The target was a DUF6916 domain-containing protein from Alphaproteobacteria.

Target sequence: MKLPTPEDFEPWVGKVVRVLTVPEPVEVRLLRLHRKAHLVNEFREPFTLIFESPETVYLLDETYEFDCGNGGPYPIAISQLQPRPGQPRLYQATFC

Starting nanobody, numbered sequentially along the chain: QVQLVESGGGSVQAGGSLRLSCAASGSTSSIYVMGWFRQAPGKEREGVAALLTSDGSTYYANSVKGRFTVSLDNAKNTVYLQMNSLKPEDTALYYCAAGRDSKAFVLKPSWFGYWGQGTQVTVSA

Backbone model:
């Protein structure tokens, strides 16, 4: 299994991404990719992904398979960010 | 098998309150989410509120936020929907539902596997 890089996800920014949940997939959007270039180490560049979902979609603090066409699926562990009433839900994935 | 039985429906004037109950019986240990749905005549069934049994987290449709409260009494295997500041638009057949074990849910009927018979709520102007 190769380690993911920011370049694997750059083509996904702004696009709808499928989360391969049961009983059916849900759609989220990759809202932002944050690169921490000043912290690059010998192994890989650290980065953070921010996903958003409709308010009616509830993803847990879990690892899911994320798929956006030819680049996936990738197993990505996410955590919920603080809810914002009446706005889309946000999730964060951090890669060190 | 899980059985869900709603009660507490009725008629009330706008601005009033009602409390719905949903008693769960059977193999209830596998239920991870309990929810309330409603269906007005000629409309599709829509999600109202849900509660995760693991940590008590609650979720609400925008149209009911701040007016409705979902809660769980684990000792009685009973979920409640407290409905305050009722509007005529809240008139519907209200269903209790329970979700299958999964790592996610959507407040949509297809994500819930067990259903009650429904209880009518009517809000007059």
């Amino acid at each position: 299994m190769k380690l993911p890089t920011p370049e694997d996800f750059e083509p996904w920014v702004g696009k709808v991404v499928r989360v391969l949940t049961v009983p059916e997939p849900v759609e989220v959007r990759l809202l932002r990719l944050h690169r921490k270039a000043h912290l690059v180490n010998e192994f890989r560049e650290p980065f953070t992904l921010i996903f958003e979902s409709p308010e009616t979609v509830y993803l847990l603090d879990e690892t899911y398979e994320f798929d956006c066409g030819n680049g996936g699926p990738y197993p990505i562990a996410i955590s919920q960010l603080q809810p914002r009433p009446g706005q889309p839900r946000l999730y964060q994935a951090t890669f060190c | 098998q899980v059985q869900l039985v709603e009660s507490g429906g009725g008629s009330v004037q706008a601005g009033g309150s009602l409390r719905l109950s949903c008693a769960a019986s059977g193999s209830t240990s596998s239920i991870y989410v309990m929810g309330w749905f409603r269906q007005a005549p000629g409309k599709e069934r829509e999600g109202v509120a849900a509660l995760l049994t693991s940590d008590g987290s609650t979720y609400y449709a925008n149209s009911v936020k701040g007016r409705f409260t979902v809660s769980l009494d684990n000792a009685k295997n009973t979920v409640y929907l407290q409905m305050n500041s009722l509007k005529p638009e809240d008139t519907a057949l209200y269903y209790c539902a329970a979700g299958r074990d999964s790592k996610a849910f959507v407040l949509k009927p297809s994500w819930f596997g067990y259903w009650g018979q429904g209880t009518q709520v009517t809000v007059s102007a």

All structures and effects on binding were predicted computationally, and none was measured.

## Variant 1: A104D and F105H

In the binder's CDR3, Ala104 packed on target Leu59, while Phe105 lay against target Tyr58 and hydrogen-bonded to it backbone to backbone. With A104D and F105H, the design ranked worse than the starting sequence, which remained the parent. No reliable pose emerged; polar replacements may have suited this hydrophobic patch poorly.

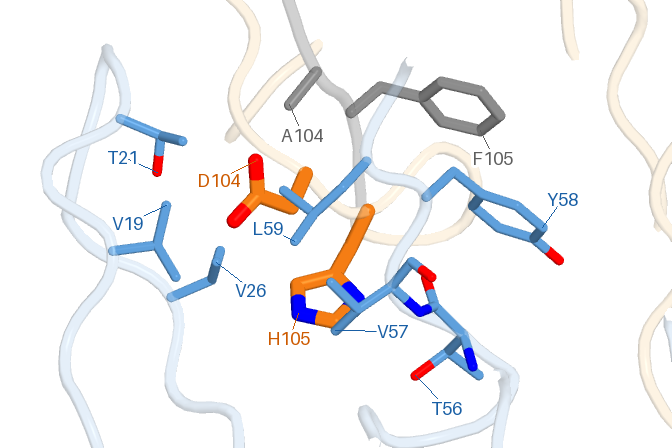
A104D and F105H overlaid on the parent pose near target Tyr58 and Leu59, with old side chains gray, new ones orange and target residues blue. Dashes in these pictures mark polar contacts in a single prediction; the text follows the consensus of the predictions, so the two can differ.

## Variant 2: L52G and V106A

L52G removed a CDR2 side chain that grazed target Leu60, and V106A shortened one packed on target Val57. This variant ranked worse and could not be placed with confidence, possibly because both swaps removed nonpolar surface.

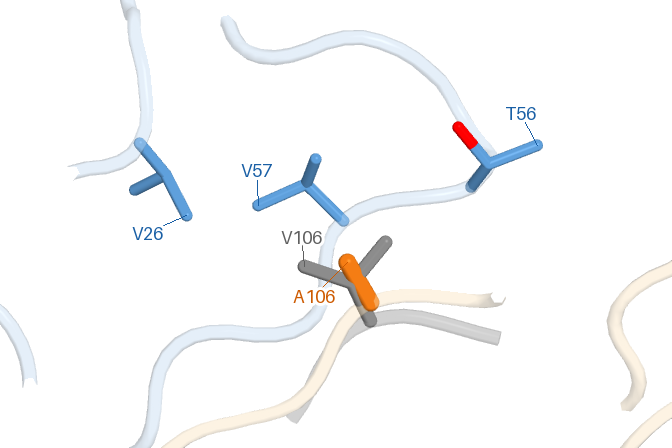
V106A beside target Thr56 and Val57.

## Variant 3: F105I and V106N

F105I and V106N replaced the binder residues resting on target Tyr58 and Val57, respectively. The pair ranked far better and became the parent sequence.

Ile105 kept the backbone bond and packing with Tyr58, while Asn106 still packed on Val57 and added a hydrogen bond to target Thr56. Elsewhere, binder Leu52 packed on target Leu60, and target Tyr58 gained packing from binder Leu107 and a backbone hydrogen bond from binder Tyr60. An amide able to pair with threonine, beside a more compact hydrophobic residue, may have seated the loop better, although neither swap was tested alone.

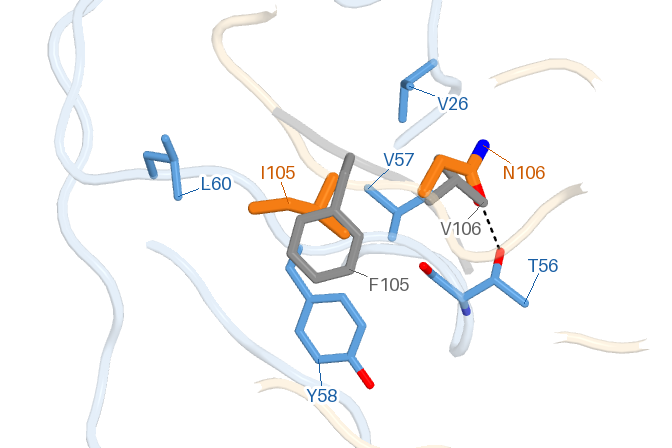
F105I and V106N against target Thr56, Val57 and Tyr58.

## Variant 4: S102T and K103H

Binder Ser102 hydrogen-bonded to the backbone of target Val22, and binder Lys103 made a backbone hydrogen bond with target Tyr64. Introducing S102T and K103H gave a worse ranking. His103 preserved its bond, but Thr102 only brushed Val22, suggesting that the added methyl group hindered placement of the hydroxyl.

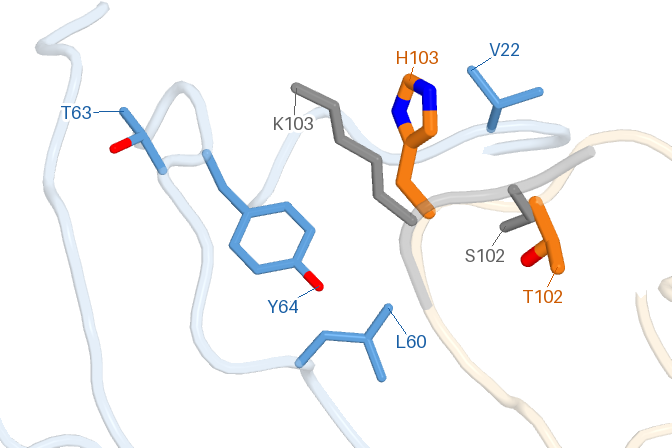
S102T and K103H near target Val22 and Tyr64.

## Variant 5: D101S and N106S

D101S altered a residue in marginal contact with target Val22, and N106S shortened the asparagine that engaged target Thr56 and Val57. The result ranked far worse, without a dependable pose. Serine can form hydrogen bonds, but at position 106 it may have lacked the necessary reach.

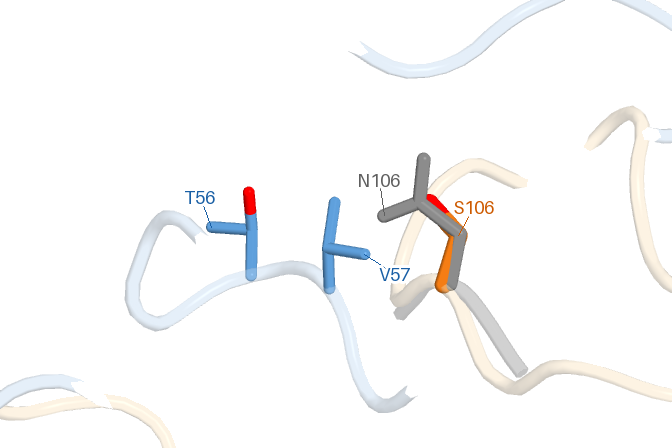
N106S next to target Thr56 and Val57.

## Variant 6: N106S and K108E

N106S, at the contact with target Thr56 and Val57, was combined with K108E, which reversed the charge of a lysine salt-bridged to target Glu24. Together they ranked far worse. The binding geometry was unresolved, but repulsion between the two glutamates plausibly compounded the loss of the amide.

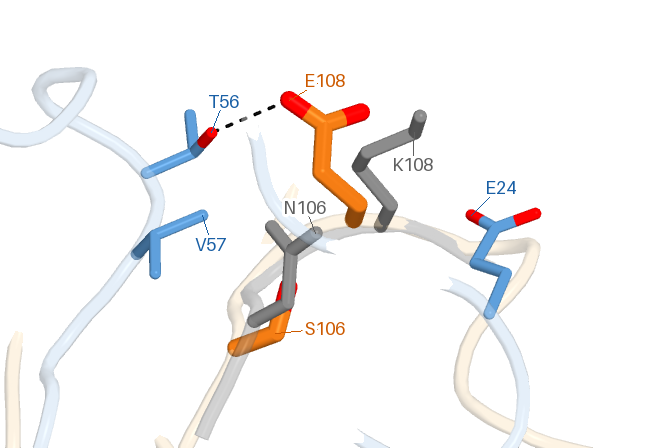
N106S and K108E with target Glu24, Thr56 and Val57.

## Variant 7: D55S and N106A

Binder Asp55 had no consistent target contact, whereas Asn106 bonded to target Thr56 and packed on target Val57. The variant carrying D55S and N106A ranked far worse and yielded no convincing complex. The inability of alanine's side chain to hydrogen-bond seemed the likelier cause, although an effect of D55S could not be excluded.

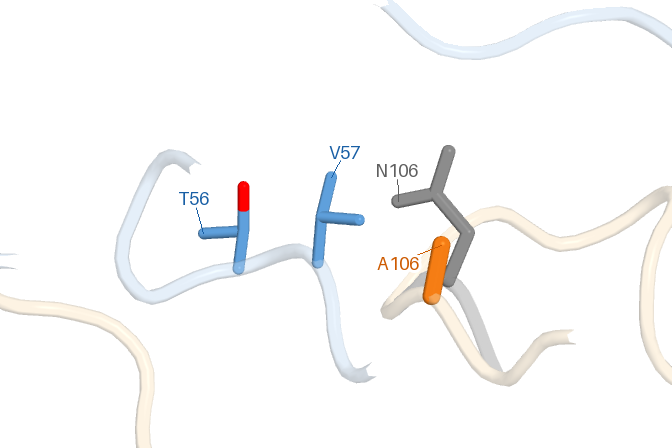
N106A facing target Thr56 and Val57.

## Variant 8: K103Y and N106Y

K103Y and N106Y put tyrosines at the positions hydrogen-bonded to target Tyr64 and Thr56, respectively. The ranking was far worse than the parent's, and the pose was uncertain. Bulky rings might have crowded a loop whose backbone ran close to the target.

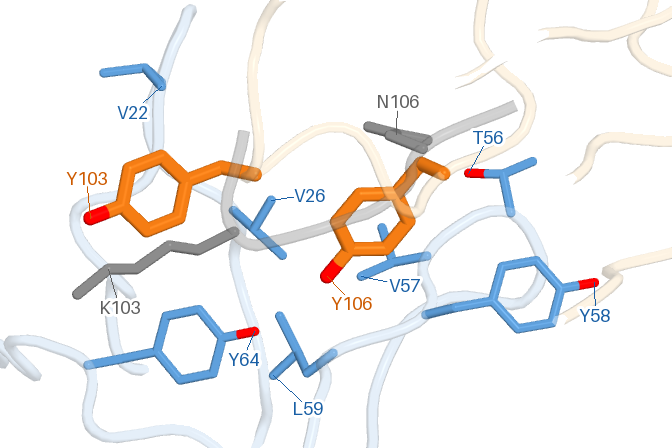
K103Y and N106Y overlaid on the parent pose near target Thr56, Val57 and Tyr64.

## Variant 9: I105F and W111F

I105F restored phenylalanine at the contact with target Tyr58. W111F replaced a tryptophan that covered target Val22, Pro23, Glu24 and Val26 and hydrogen-bonded to Glu24. This combination ranked far worse, with no trustworthy pose. Phenylalanine lacks the breadth and the NH donor of tryptophan, which may have mattered, but the reversion at 105 could also have contributed.

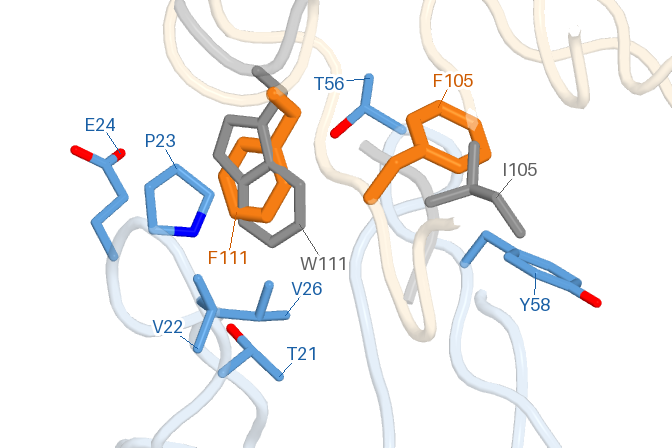
I105F and W111F with target Val22, Pro23, Glu24 and Tyr58.

## Variant 10: L52F and S110H

Binder Leu52 packed on target Leu60, and binder Ser110 lightly touched target Pro23 and Glu24. Enlarging both through L52F and S110H made the design rank far worse. No clear arrangement was predicted, perhaps because one or both sites lacked room for a ring.

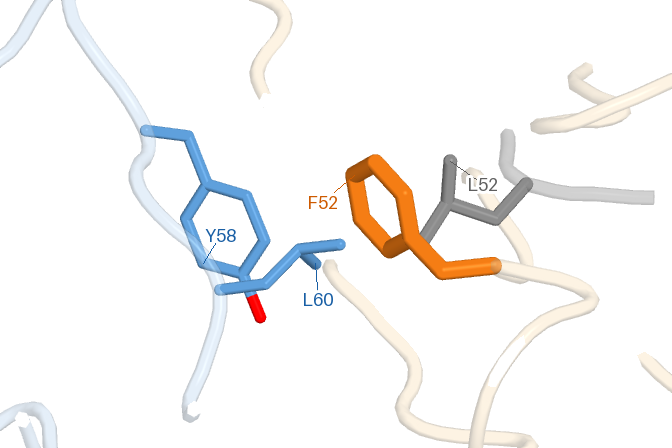
L52F near target Tyr58 and Leu60.

## Variant 11: N106V and W111H

N106V returned valine to the position bonded to target Thr56, while W111H reduced the ring lying across target Val22, Pro23, Glu24 and Val26. The variant ranked far worse and was not reliably positioned. Losing a polar partner at one site and hydrophobic coverage at the other offered a plausible explanation.

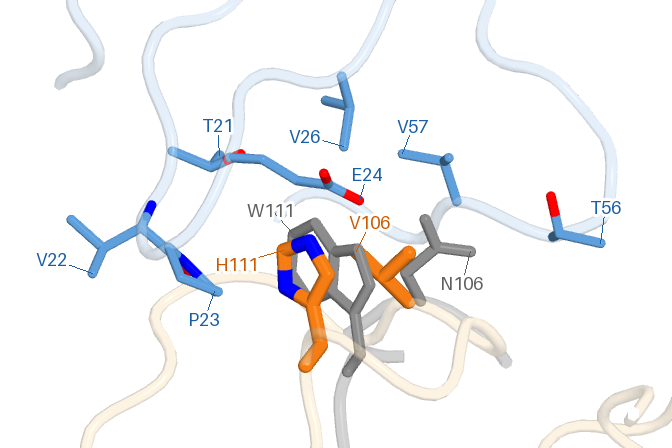
N106V and W111H with target Val22, Glu24, Val26 and Thr56.

## Variant 12: Y59W and S102N

Y59W enlarged a CDR2 residue packed on target Tyr58, and S102N replaced the serine bonded to the backbone of target Val22. These swaps ranked worse. Trp59 packed on target Glu55 and Thr56 and bonded to the Glu55 backbone, while Asn102 only skimmed target Val22 and Pro23. Binder Leu52 shifted from target Leu60 to Tyr58, and binder Tyr60 and Asn106 lost their hydrogen bonds to the target. The new contacts apparently did not offset these losses.

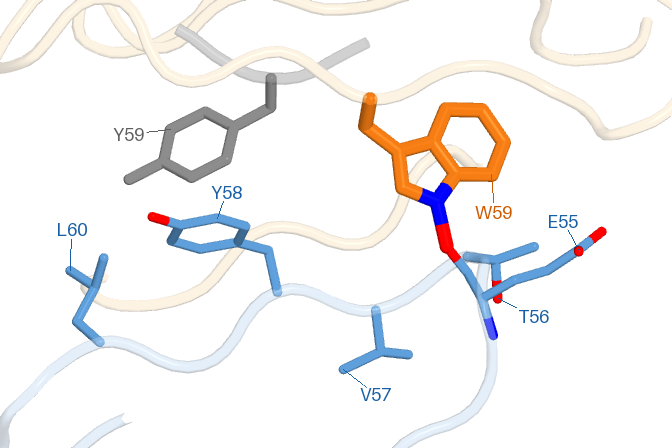
Y59W beside target Glu55, Thr56 and Tyr58.

## Variant 13: Y32N and V33N

In CDR1, Y32N replaced a tyrosine that grazed target Leu60, and V33N a valine with no persistent target contact. The variant ranked better and was carried forward as the parent sequence.

Neither asparagine contacted the target steadily. Binder Tyr59 gained packing on target Thr56 and a bond to the target Glu55 backbone, while binder Trp111 reached target Thr21 but lost its bond to Glu24. Target Tyr58 lost its contacts with binder Tyr60 and Leu107. These mixed changes did not readily explain the improvement, which may have been indirect.

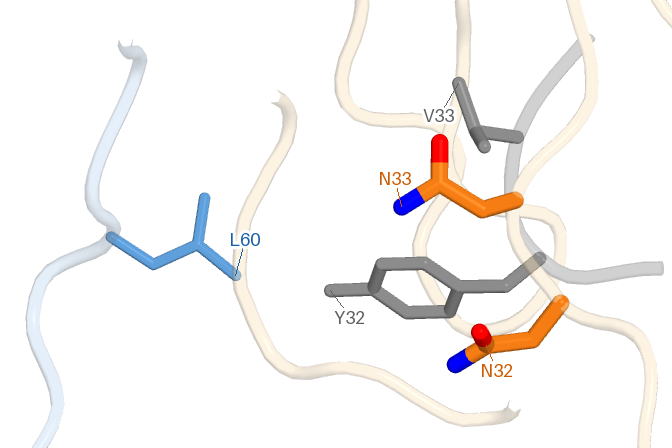
Y32N and V33N shown with target Leu60.

## Variant 14: D55H and I105A

Binder Asp55 now brushed target Leu60, and Ile105 still packed on target Tyr58. After D55H and I105A, the design ranked far worse than its new parent. His55 made only glancing contacts, and Ala105 kept the backbone bond but not the packing. Binder Leu52 and Ser57 settled against Tyr58, while target Glu55 traded hydrogen bonds with binder Tyr59 and Asn62 for a salt bridge with binder Lys65. The pattern suggested that position 105 needed side-chain bulk as well as backbone pairing.

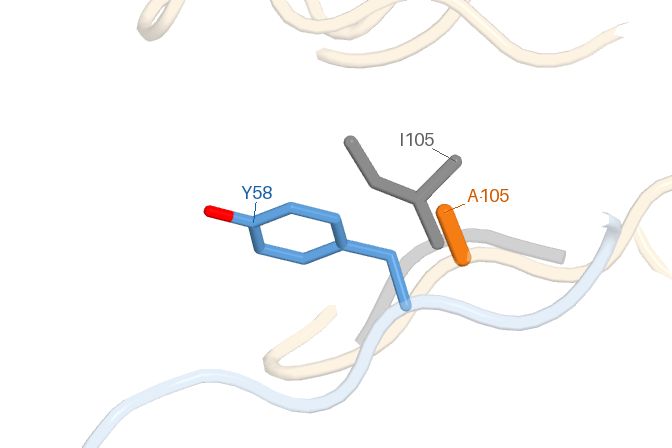
I105A beside target Tyr58.

## Variant 15: Y59H and I105M

Y59H changed a residue that bonded to the target Glu55 backbone and packed on target Thr56, Tyr58 and Arg89; I105M changed another partner of Tyr58. The ranking was essentially unchanged, and the parent sequence was retained. His59 bonded to the Glu55 and Thr56 backbones and packed on Tyr58, Met105 reproduced isoleucine's contacts, and binder Asn62 engaged Glu55 further. Both replacements appeared able to fill their predecessors' roles.

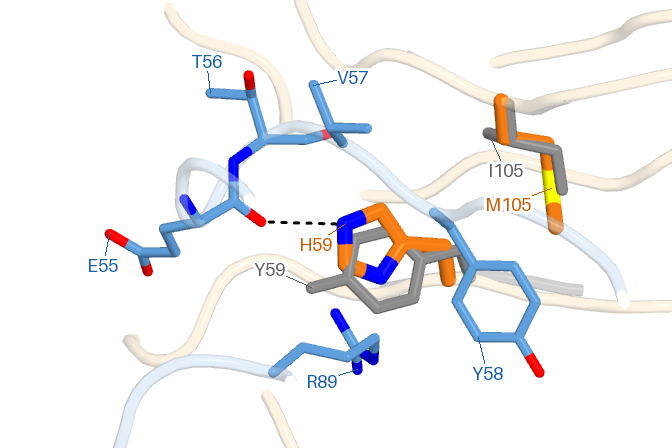
Y59H and I105M near target Glu55, Thr56 and Tyr58.

## Variant 16: S102K and K103R

S102K and K103R placed long, basic side chains at the positions hydrogen-bonded to target Val22 and Tyr64. The pair ranked far worse, leaving no credible pose. Because arginine conserved the charge at 103, replacing the small serine was the more probable difficulty.

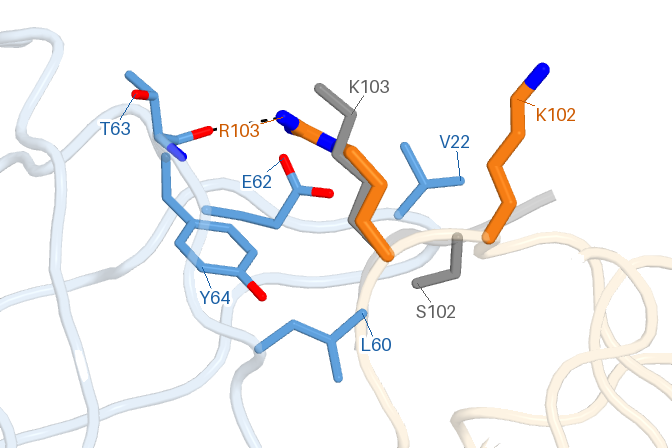
S102K and K103R near target Val22, Glu62 and Tyr64.

## Variant 17: I105M and S110D

I105M, at the contact with target Tyr58, was paired with S110D, at a serine that now hydrogen-bonded to target Glu24. A far worse ranking followed, and the complex could not be modelled confidently. Methionine had been tolerated alongside Y59H, so repulsion between Asp110 and Glu24 was the leading explanation.

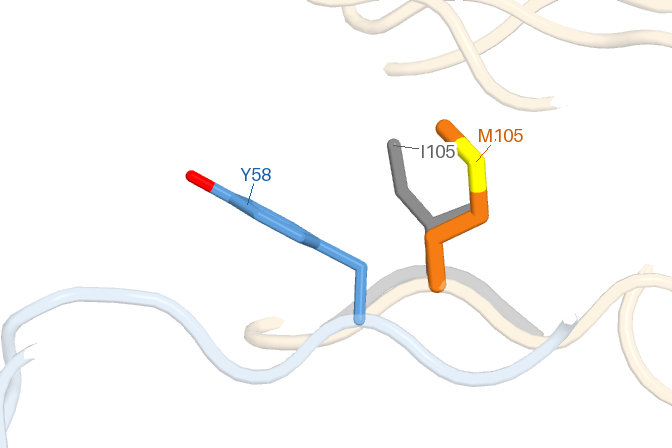
I105M next to target Tyr58.

## Variant 18: Y59L and S110N

Y59L removed the ring contacting target Glu55, Thr56, Tyr58 and Arg89, and S110N replaced the serine bonded to target Glu24. This variant ranked far worse. Leu59 packed on target Thr56, Val57 and Tyr58 without bonding to Glu55, and Asn110 only grazed target Pro23 and Glu24. Binder Ser57 gained packing on Tyr58, but binder Asn106 lost its bond to Thr56. Packing seemingly could not substitute for the missing hydrogen bonds.

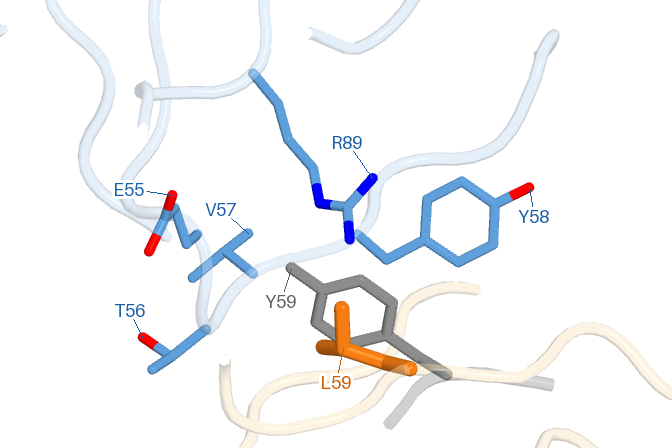
Y59L against target Thr56, Val57 and Tyr58.

## The resulting design

Variant 13, carrying Y32N, V33N, F105I and V106N, was the best overall. It ranked far better than the starting nanobody, and its interface was predicted with moderate confidence.

Final sequence: QVQLVESGGGSVQAGGSLRLSCAASGSTSSINNMGWFRQAPGKEREGVAALLTSDGSTYYANSVKGRFTVSLDNAKNTVYLQMNSLKPEDTALYYCAAGRDSKAINLKPSWFGYWGQGTQVTVSA

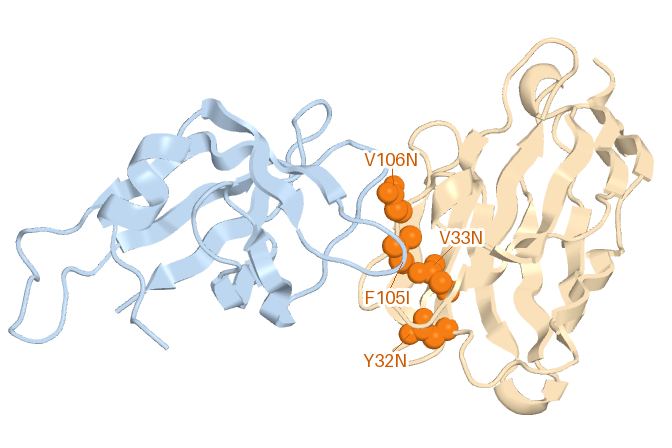
The final complex, with the target pale blue, the binder pale orange and side chains differing from the start as orange spheres.

Because swaps were always paired, preferences at single positions remained inferences. The predictions favored a CDR3 whose backbone paired with target Tyr58 and Thr56 through binder positions 105 and 107, with a medium-sized aliphatic residue at 105 and asparagine at 106. Along the target loop from Thr21 to Glu24, they favored the binder's broad Trp111 ring, its positive Lys108, and small serines at 102 and 110. In CDR2, leucine suited position 52 and a hydrogen-bonding ring such as tyrosine or histidine suited 59, while the asparagine pair at 32 and 33 helped without steady contact.

The predictions disfavored designs that placed acidic residues near target Glu24, shrank binder Trp111, enlarged either serine, put alanine or an aromatic ring at 105, or replaced Asn106.